# Mutations in a minibinder against general stress protein 26

The target is general stress protein 26 from Bacillaceae.

Target sequence: MNNQNVKETVLKILDDHQIGTLATVEGNKPYSRYMTFFHDELTLYTATNIQTHKVKDIETNPHVHILIGYTFDGTGDEYIEIEGEASIHQEEDMKKRLWNDHLKPWFEGPEDPNYTVLKITPIEIRLKNTRDAKVHHLDLKK

Starting binder sequence: GRLGPSPAFAERLPMSPEAKKVFAEIKAVLKELFAQGAKDQKLKAELRRLAAEAFRLNPAQFMLGSDIPQDVLDR

Backbone model:
Amino acid sequence: MNNQNVKETVLKILDDHQIGTLATVEGNKPYSRYMTFFHDELTLYTATNIQTHKVKDIETNPHVHILIGYTFDGTGDEYIEIEGEASIHQEEDMKKRLWNDHLKPWFEGPEDPNYTVLKITPIEIRLKNTRDAKVHHLDLKK
Amino acid sequence: GRLGPSPAFAERLPMSPEAKKVFAEIKAVLKELFAQGAKDQKLKAELRRLAAEAFRLNPAQFMLGSDIPQDVLDR
């Protein structure tokens, strides 16, 4: 696959799959959980509570890893691995941009001081489980 | 523009008045636990009970944010 085809496939996976894992690091120990992701091009966004341990992990070490795309339907799904750098955002415009109905049970509204946006800037993206059985590294500079 | 789920995704998340009450209680217990540094074992037990009830009442909606209570209960 050429780089443009890899990018289009990655964007389609991100359009089709909102649930992935986010791995964070505390010291030398990894921790992961399922989270709901949204994207603008190849930048990912997710919401959490600022007082959670995952936020403290990111404050200390912003290096994160995301696995997304596998649906476990028995036919073999293409999926992506994202190595990224997470940043913590409380800006009103970013919080309003991500705000939606799935957040209402967890926060009082887009201005809730505990509502926090995690922005994941990709460092490396790999597309896996393609028909050619190759790992494709997306060139982020094109 | 807004970042958010597709219309089809959002339509899968209706919530009953009973479920809304349970999620409101979860928010209140989380607020209390965060204020106390997540050390109160009675509040953690209440959070576990409420999370189980929320999952029973609306598993799809609960799972979309369950990382928050799980984070508190795990560490």
């Amino acid at each position: 696959m050429n780089n443009q085809n890899v990018k289009e496939t990655v964007l389609k996976i991100l359009d089709d799959h909102q649930i992935g894992t986010l791995a964070t690091v505390e010291g030398n120990k990894p921790y992961s959980r399922y989270m709901t992701f949204f994207h603008d091009e190849l930048t990912l966004y997710t919401a959490t509570n600022i007082q959670t341990h995952k936020v403290k992990d990111i404050e200390t070490n912003p290096h994160v890893h995301i696995l997304i795309g596998y649906t476990f339907d028995g036919t073999g799904d293409e999926y992506i691995e994202i190595e990224g750098e997470a940043s913590i955002h409380q800006e009103e415009d970013m919080k309003k941009r991500l705000w939606n109905d799935h957040l209402k049970p967890w926060f009082e509204g887009p201005e809730d001081p505990n509502y926090t946006v995690l922005k994941i800037t990709p460092i490396e993206i790999r597309l896996k489980n393609t028909r050619d059985a190759k790992v494709h590294h997306l060139d982020l500079k094109k | 523009g807004r970042l958010g789920p597709s219309p089809a995704f959002a339509e899968r998340l209706p919530m009953s008045p009973e479920a809304k009450k349970v999620f409101a209680e979860i928010k209140a217990v989380l607020k209390e636990l965060f204020a106390q540094g997540a050390k109160d074992q009675k509040l953690k037990a209440e959070l576990r009970r409420l999370a189980a009830e929320a999952f029973r009442l609306n598993p799809a909606q609960f799972m979309l944010g369950s990382d928050i209570p799980q984070d508190v209960l795990d560490r």

All structures and binding outcomes here are computed predictions, not measurements.

## G4→P + R75→M

Binder G4 grazes target F38 and N100, while binder R75 forms salt bridges with target E26 and D57 and lies against Y31 and H53. The pair gives no real change in predicted binding and is not kept. M75 loses the salt bridges but still meets target H53. Those bridges may be worth little, or their loss may be offset by removing a positive charge near target R33.

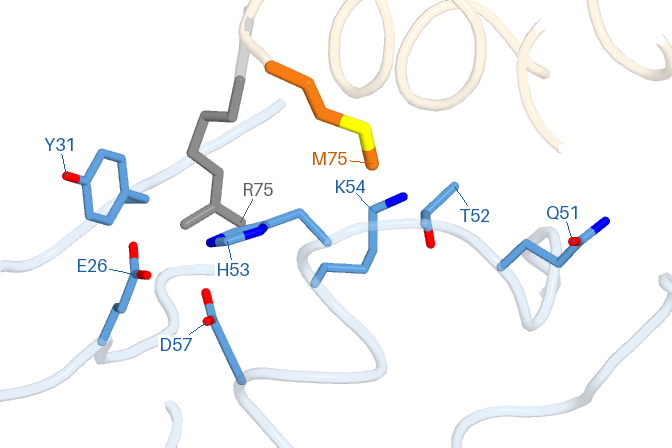
R75→M near target E26, H53 and D57, with the old side chain gray, the new one orange and target residues blue. Only one of the repeated predictions is pictured each time, with dashes for its possible hydrogen bonds; the discussion ignores those that don't recur across predictions.

## G65→R + R75→V

Binder G65 has only a light contact with target W106, and R75 again gives up its charge. Computed against the best design so far, the outcome is flat, and neither mutation is retained. R65 hydrogen-bonds to the backbone of target A47 and reaches L103 and W106, whereas V75 has no lasting contact. A gain at one site may cancel a loss at the other.

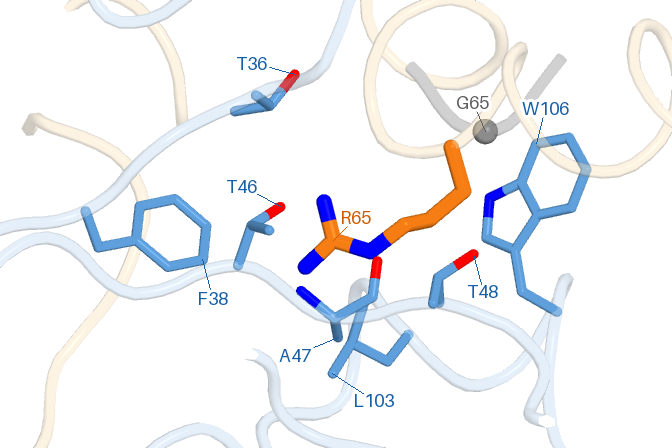
G65→R with target A47, L103 and W106.

## F23→I + K27→F

In the binder's second helix, F23 and K27 both rest on target P105 and W106. K27 also forms a salt bridge with target E108 and a hydrogen bond to the K104 backbone. The mutations greatly weaken predicted binding and are dropped. The variant cannot be placed reliably on the target, so its contacts are unknown. Loss of the ring at 23, the charge at 27 or both could be responsible.

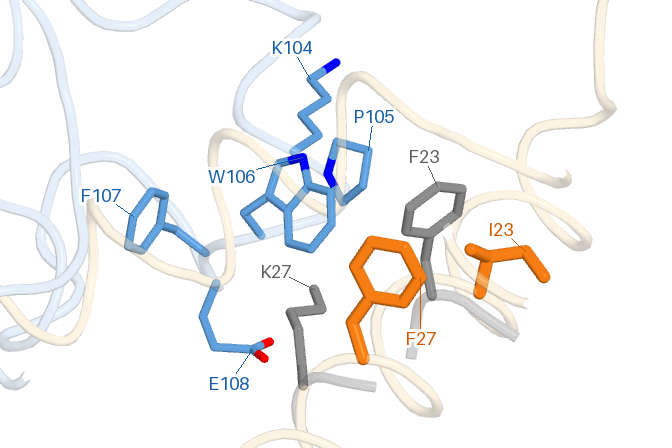
F23→I + K27→F laid onto the earlier design's pose, beside target P105, W106 and E108.

## L13→F + I68→P

Binder L13 touches target H102, and binder I68, in the fourth helix, sits among target T48, N49, W106 and F107. The prediction is a far worse binder, which is discarded. Its position on the target is uncertain. Proline lacks a backbone amide hydrogen and may distort the helix, although the bulkier F13 could also contribute.

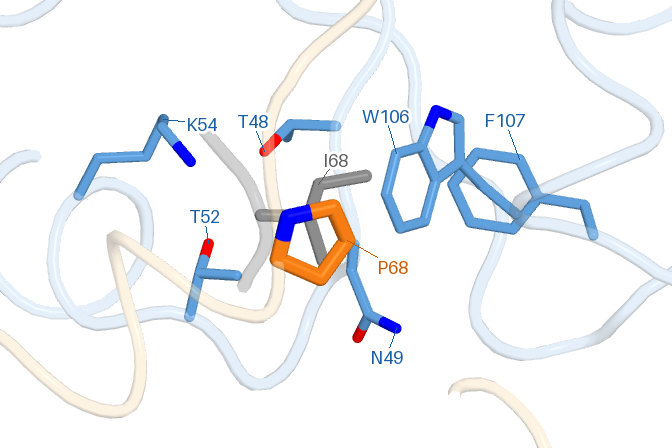
I68→P among target T48, N49, W106 and F107.

## L3→V + K27→E

L3, in the binder's N-terminal loop, lies against target Y45, R97 and L98, while binder K27 pairs with target E108. Relative to the best design so far, the computed outcome is strongly negative, and the pair is set aside. No dependable complex emerges. Glutamate would plausibly repel target E108, and the shorter valine may not reach the surface that leucine covers.

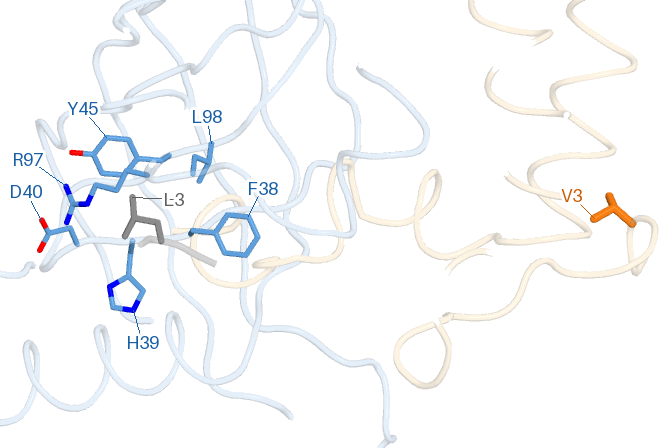
L3→V overlaid on the earlier design's pose, near target Y45, R97 and L98.

## K27→V + R75→L

This trial replaces two salt-bridging binder residues: K27, paired with target E108, and R75, paired with target E26 and D57. It sharply weakens modelled binding and is not kept. The new contacts are unresolved. Because earlier variants tolerate hydrophobic residues at 75, losing K27 is the likelier cause.

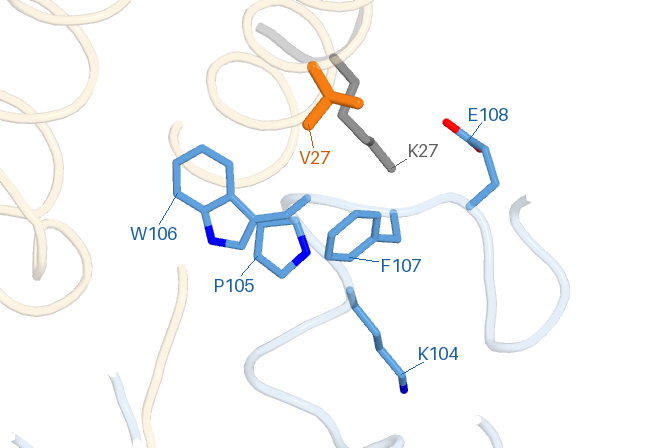
K27→V laid onto the earlier design's pose, with target K104, P105 and E108.

## K27→R + F62→L

Binder K27 engages the target segment from K104 to E108, and binder F62 leans on W106 within it. The result is a much worse predicted binder, which is rejected. No trustworthy binding geometry is found. Arginine preserves the charge, so the cost may come from its larger head group or from losing the aromatic contact at 62.

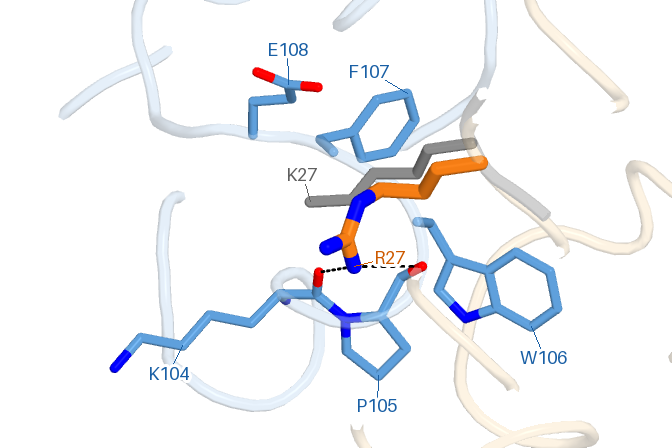
K27→R beside target K104, W106 and E108.

## F34→I + G65→K

Binder F34 covers target N49 and Q51, and binder G65 skims target W106. Compared with the best design so far, the computed effect is heavily negative, and both mutations are dropped. The binder's placement is unclear. An earlier variant accommodates a long, positive side chain at 65, which points tentatively to loss of the F34 ring.

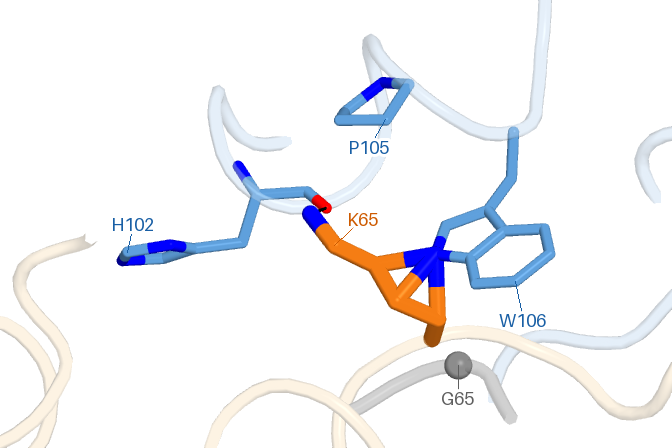
G65→K near target H102, P105 and W106.

## F23→V + K27→L

Binder F23 and K27, which share target P105 and W106, both become aliphatic. This greatly weakens predicted binding, and the variant is discarded. Without a reliable complex, the reason is an inference: valine offers less surface than phenylalanine, and leucine cannot make the polar bonds of lysine.

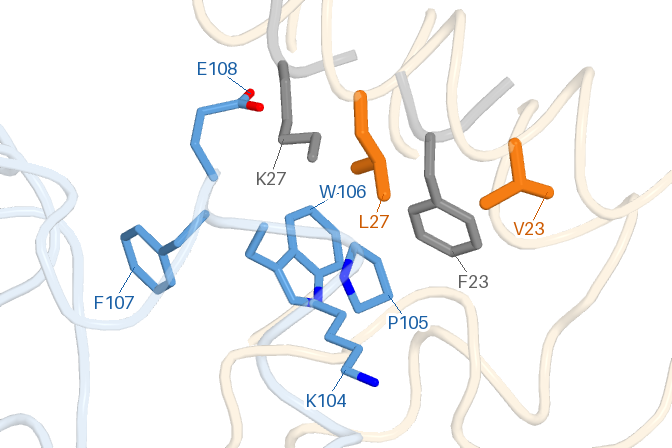
F23→V + K27→L superimposed on the earlier design's pose, with target P105, W106 and E108.

## R2→D + F23→K

Binder R2 has no consistent target contact, whereas F23 lies on target P105 and W106. The modelled result is a far worse binder, and it is not retained. Its contacts cannot be assigned. Placing a charge against two largely nonpolar rings is the more plausible cause, though an effect of D2 is not excluded.

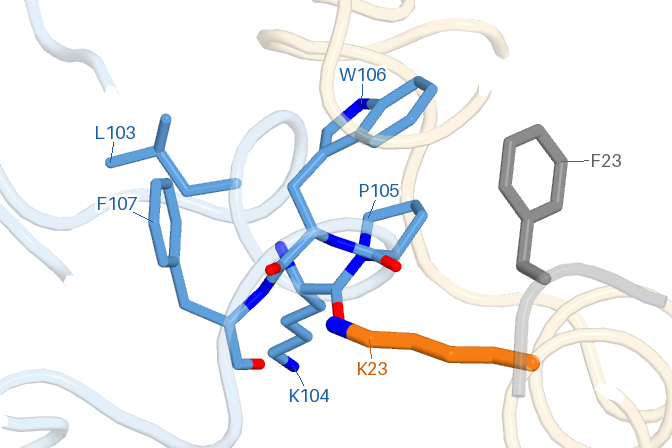
F23→K laid onto the earlier design's pose, near target P105 and W106.

## M15→Q + D71→G

Binder M15 contacts target P105. Binder D71 touches target T52, hydrogen-bonds to H53 and K54, and forms a salt bridge with K54. Computed against the best design so far, the outcome is negative, and the pair is dropped. Q15 only brushes target P105, and G71 retains just a backbone hydrogen bond with target H53. Either loss could account for the decline.

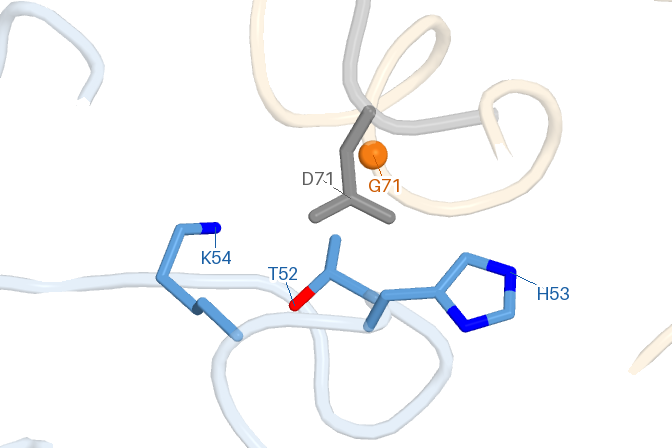
D71→G with target T52, H53 and K54.

## S6→T + P14→Q

S6 and P14 lie in binder loops, and neither holds a steady contact with the target. The mutations greatly strengthen predicted binding, and this variant becomes the best design so far. T6 lightly touches target D15 and Q18, and Q14 grazes target H102. Elsewhere, binder F9 gains contact with target Q18 and T36, and binder L30 with target W106, while binder D71 loses some hydrogen bonding. The new side chains' own contacts hardly explain so large a gain. The altered loops may instead let other residues seat better.

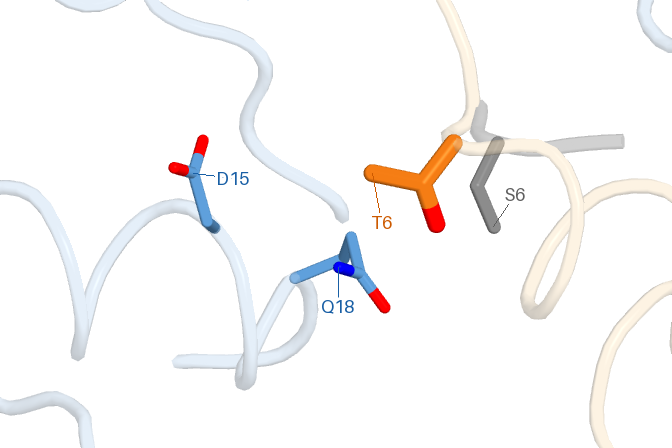
S6→T beside target D15 and Q18.

## F9→M + A10→E

In the first helix of the binder, which now carries T6 and Q14, F9 meets target Q18 and T36, and A10 just reaches target H102. The pair yields no appreciable change in predicted binding and is not kept. M9 holds target Q18 and trades T36 for F38, while E10 hydrogen-bonds to target H102. Binder R75 also comes near the like charge of target K56, which may offset any benefit.

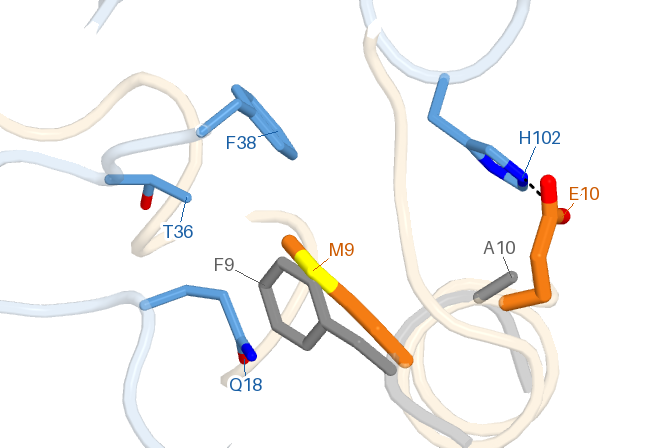
F9→M + A10→E with target Q18, T36, F38 and H102.

## F9→M + S66→A

Binder F9 rests on target Q18 and T36, and binder S66 makes slight contact with target W106. Against the best design so far, the computed outcome is flat, so that design stands. M9 contacts only target Q18, and A66 stays at the edge of target W106. Neither the ring at 9 nor the hydroxyl at 66 appears essential.

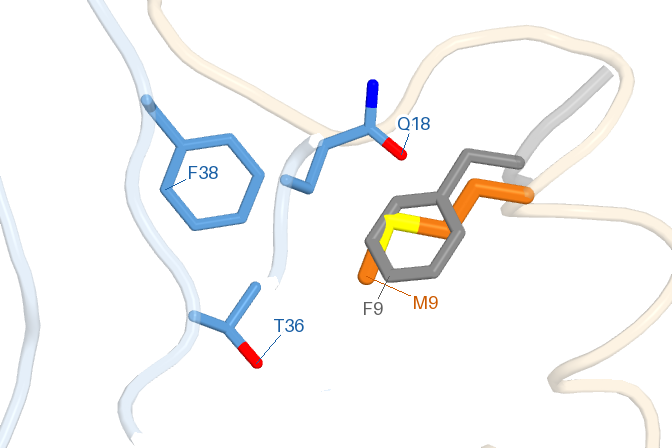
F9→M near target Q18, T36 and F38.

## F23→I + L64→K

Binder F23 lies against target P105 and W106, and binder L64 now sits on target T36 and L103. The mutations severely weaken modelled binding and are rejected. I23 keeps both partners, but K64 leaves its site for target I19. Binder K27 loses its packing against target E108, and its hydrogen bond shifts from the target's K104 backbone to that of P105. A charge may be unwelcome in the leucine's site, though the smaller I23 could also unsettle K27.

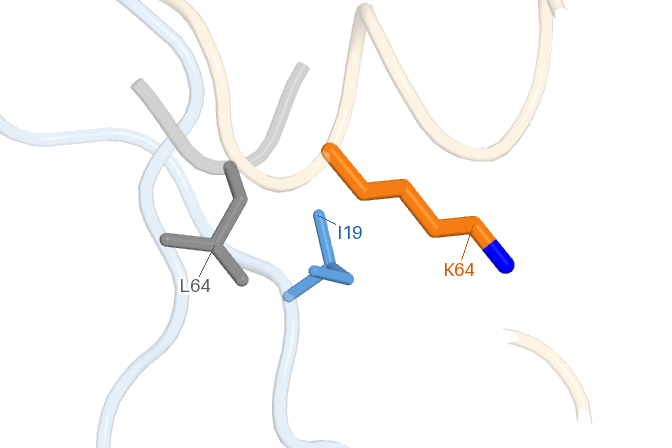
L64→K near target I19, with the old binder laid onto the new pose.

## F9→M + P69→V

Binder F9 contacts target Q18 and T36, and P69, in the binder's fourth helix, touches target W106. The prediction is a better binder, and both mutations are kept. M9 lies against target Q18 and F38, and V69 maintains the contact with target W106. Binder P5, I26 and I68 gain contacts with target N100, W106 and T48, respectively. Since F9→M gives no gain alongside other mutations, removing a proline from the helix may be what helps, but no variant tests it alone.

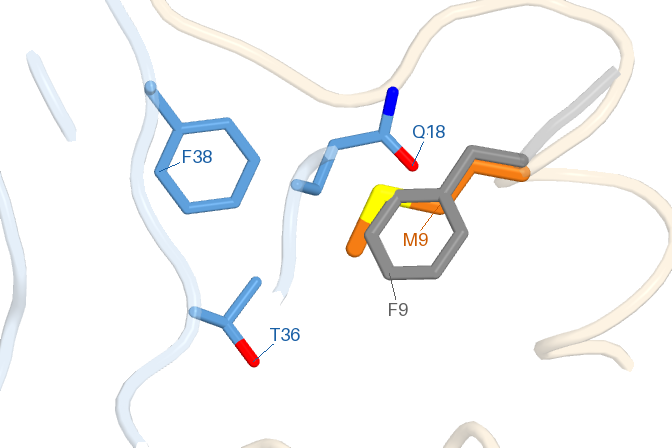
F9→M beside target Q18, T36 and F38.

## S6→T + F9→M + P14→Q + P69→V

The best design overall carries these four mutations. It is predicted to bind far better than the starting design, and its interface is modelled with confidence.

Final binder sequence: GRLGPTPAMAERLQMSPEAKKVFAEIKAVLKELFAQGAKDQKLKAELRRLAAEAFRLNPAQFMLGSDIVQDVLDR

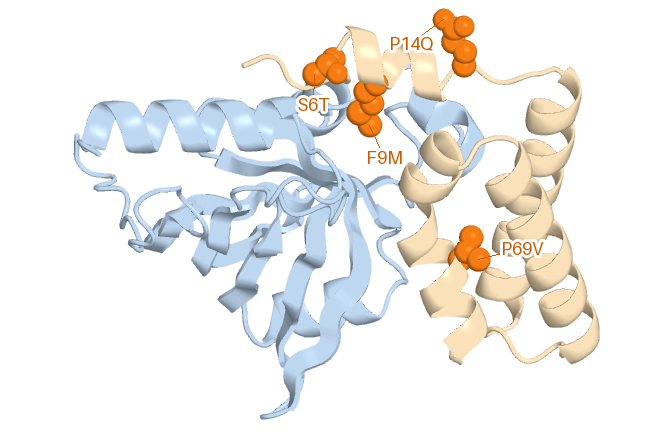
The whole final complex, with the target pale blue, the binder pale orange and the side chains that differ from the start as orange spheres.

## What the predictions favor

The predictions favor a binder that surrounds target P105 and W106 with nonpolar side chains, here M15, F23, I26, L30, F62 and V69. Beside this patch they favor lysine at binder position 27, reaching target E108 and the K104 backbone. Every variant replacing F23 or K27 fares far worse, although each carries a second mutation.

With the same caveat, the results support keeping the binder's leucines at 3, 13 and 64, phenylalanine at 34, isoleucine at 68 and aspartate at 71, which hydrogen-bonds to target H53. Binder T6 with Q14, and M9 with V69, are favored as pairs, while positions 9, 66 and 75 appear more tolerant of change.

The changes to avoid are charges at binder positions 23 and 64, smaller aliphatic residues in place of F23, F34 or F62, replacement of K27, and proline at 68. An added hydrogen bond, as from binder R65 or E10, does not necessarily improve predicted binding.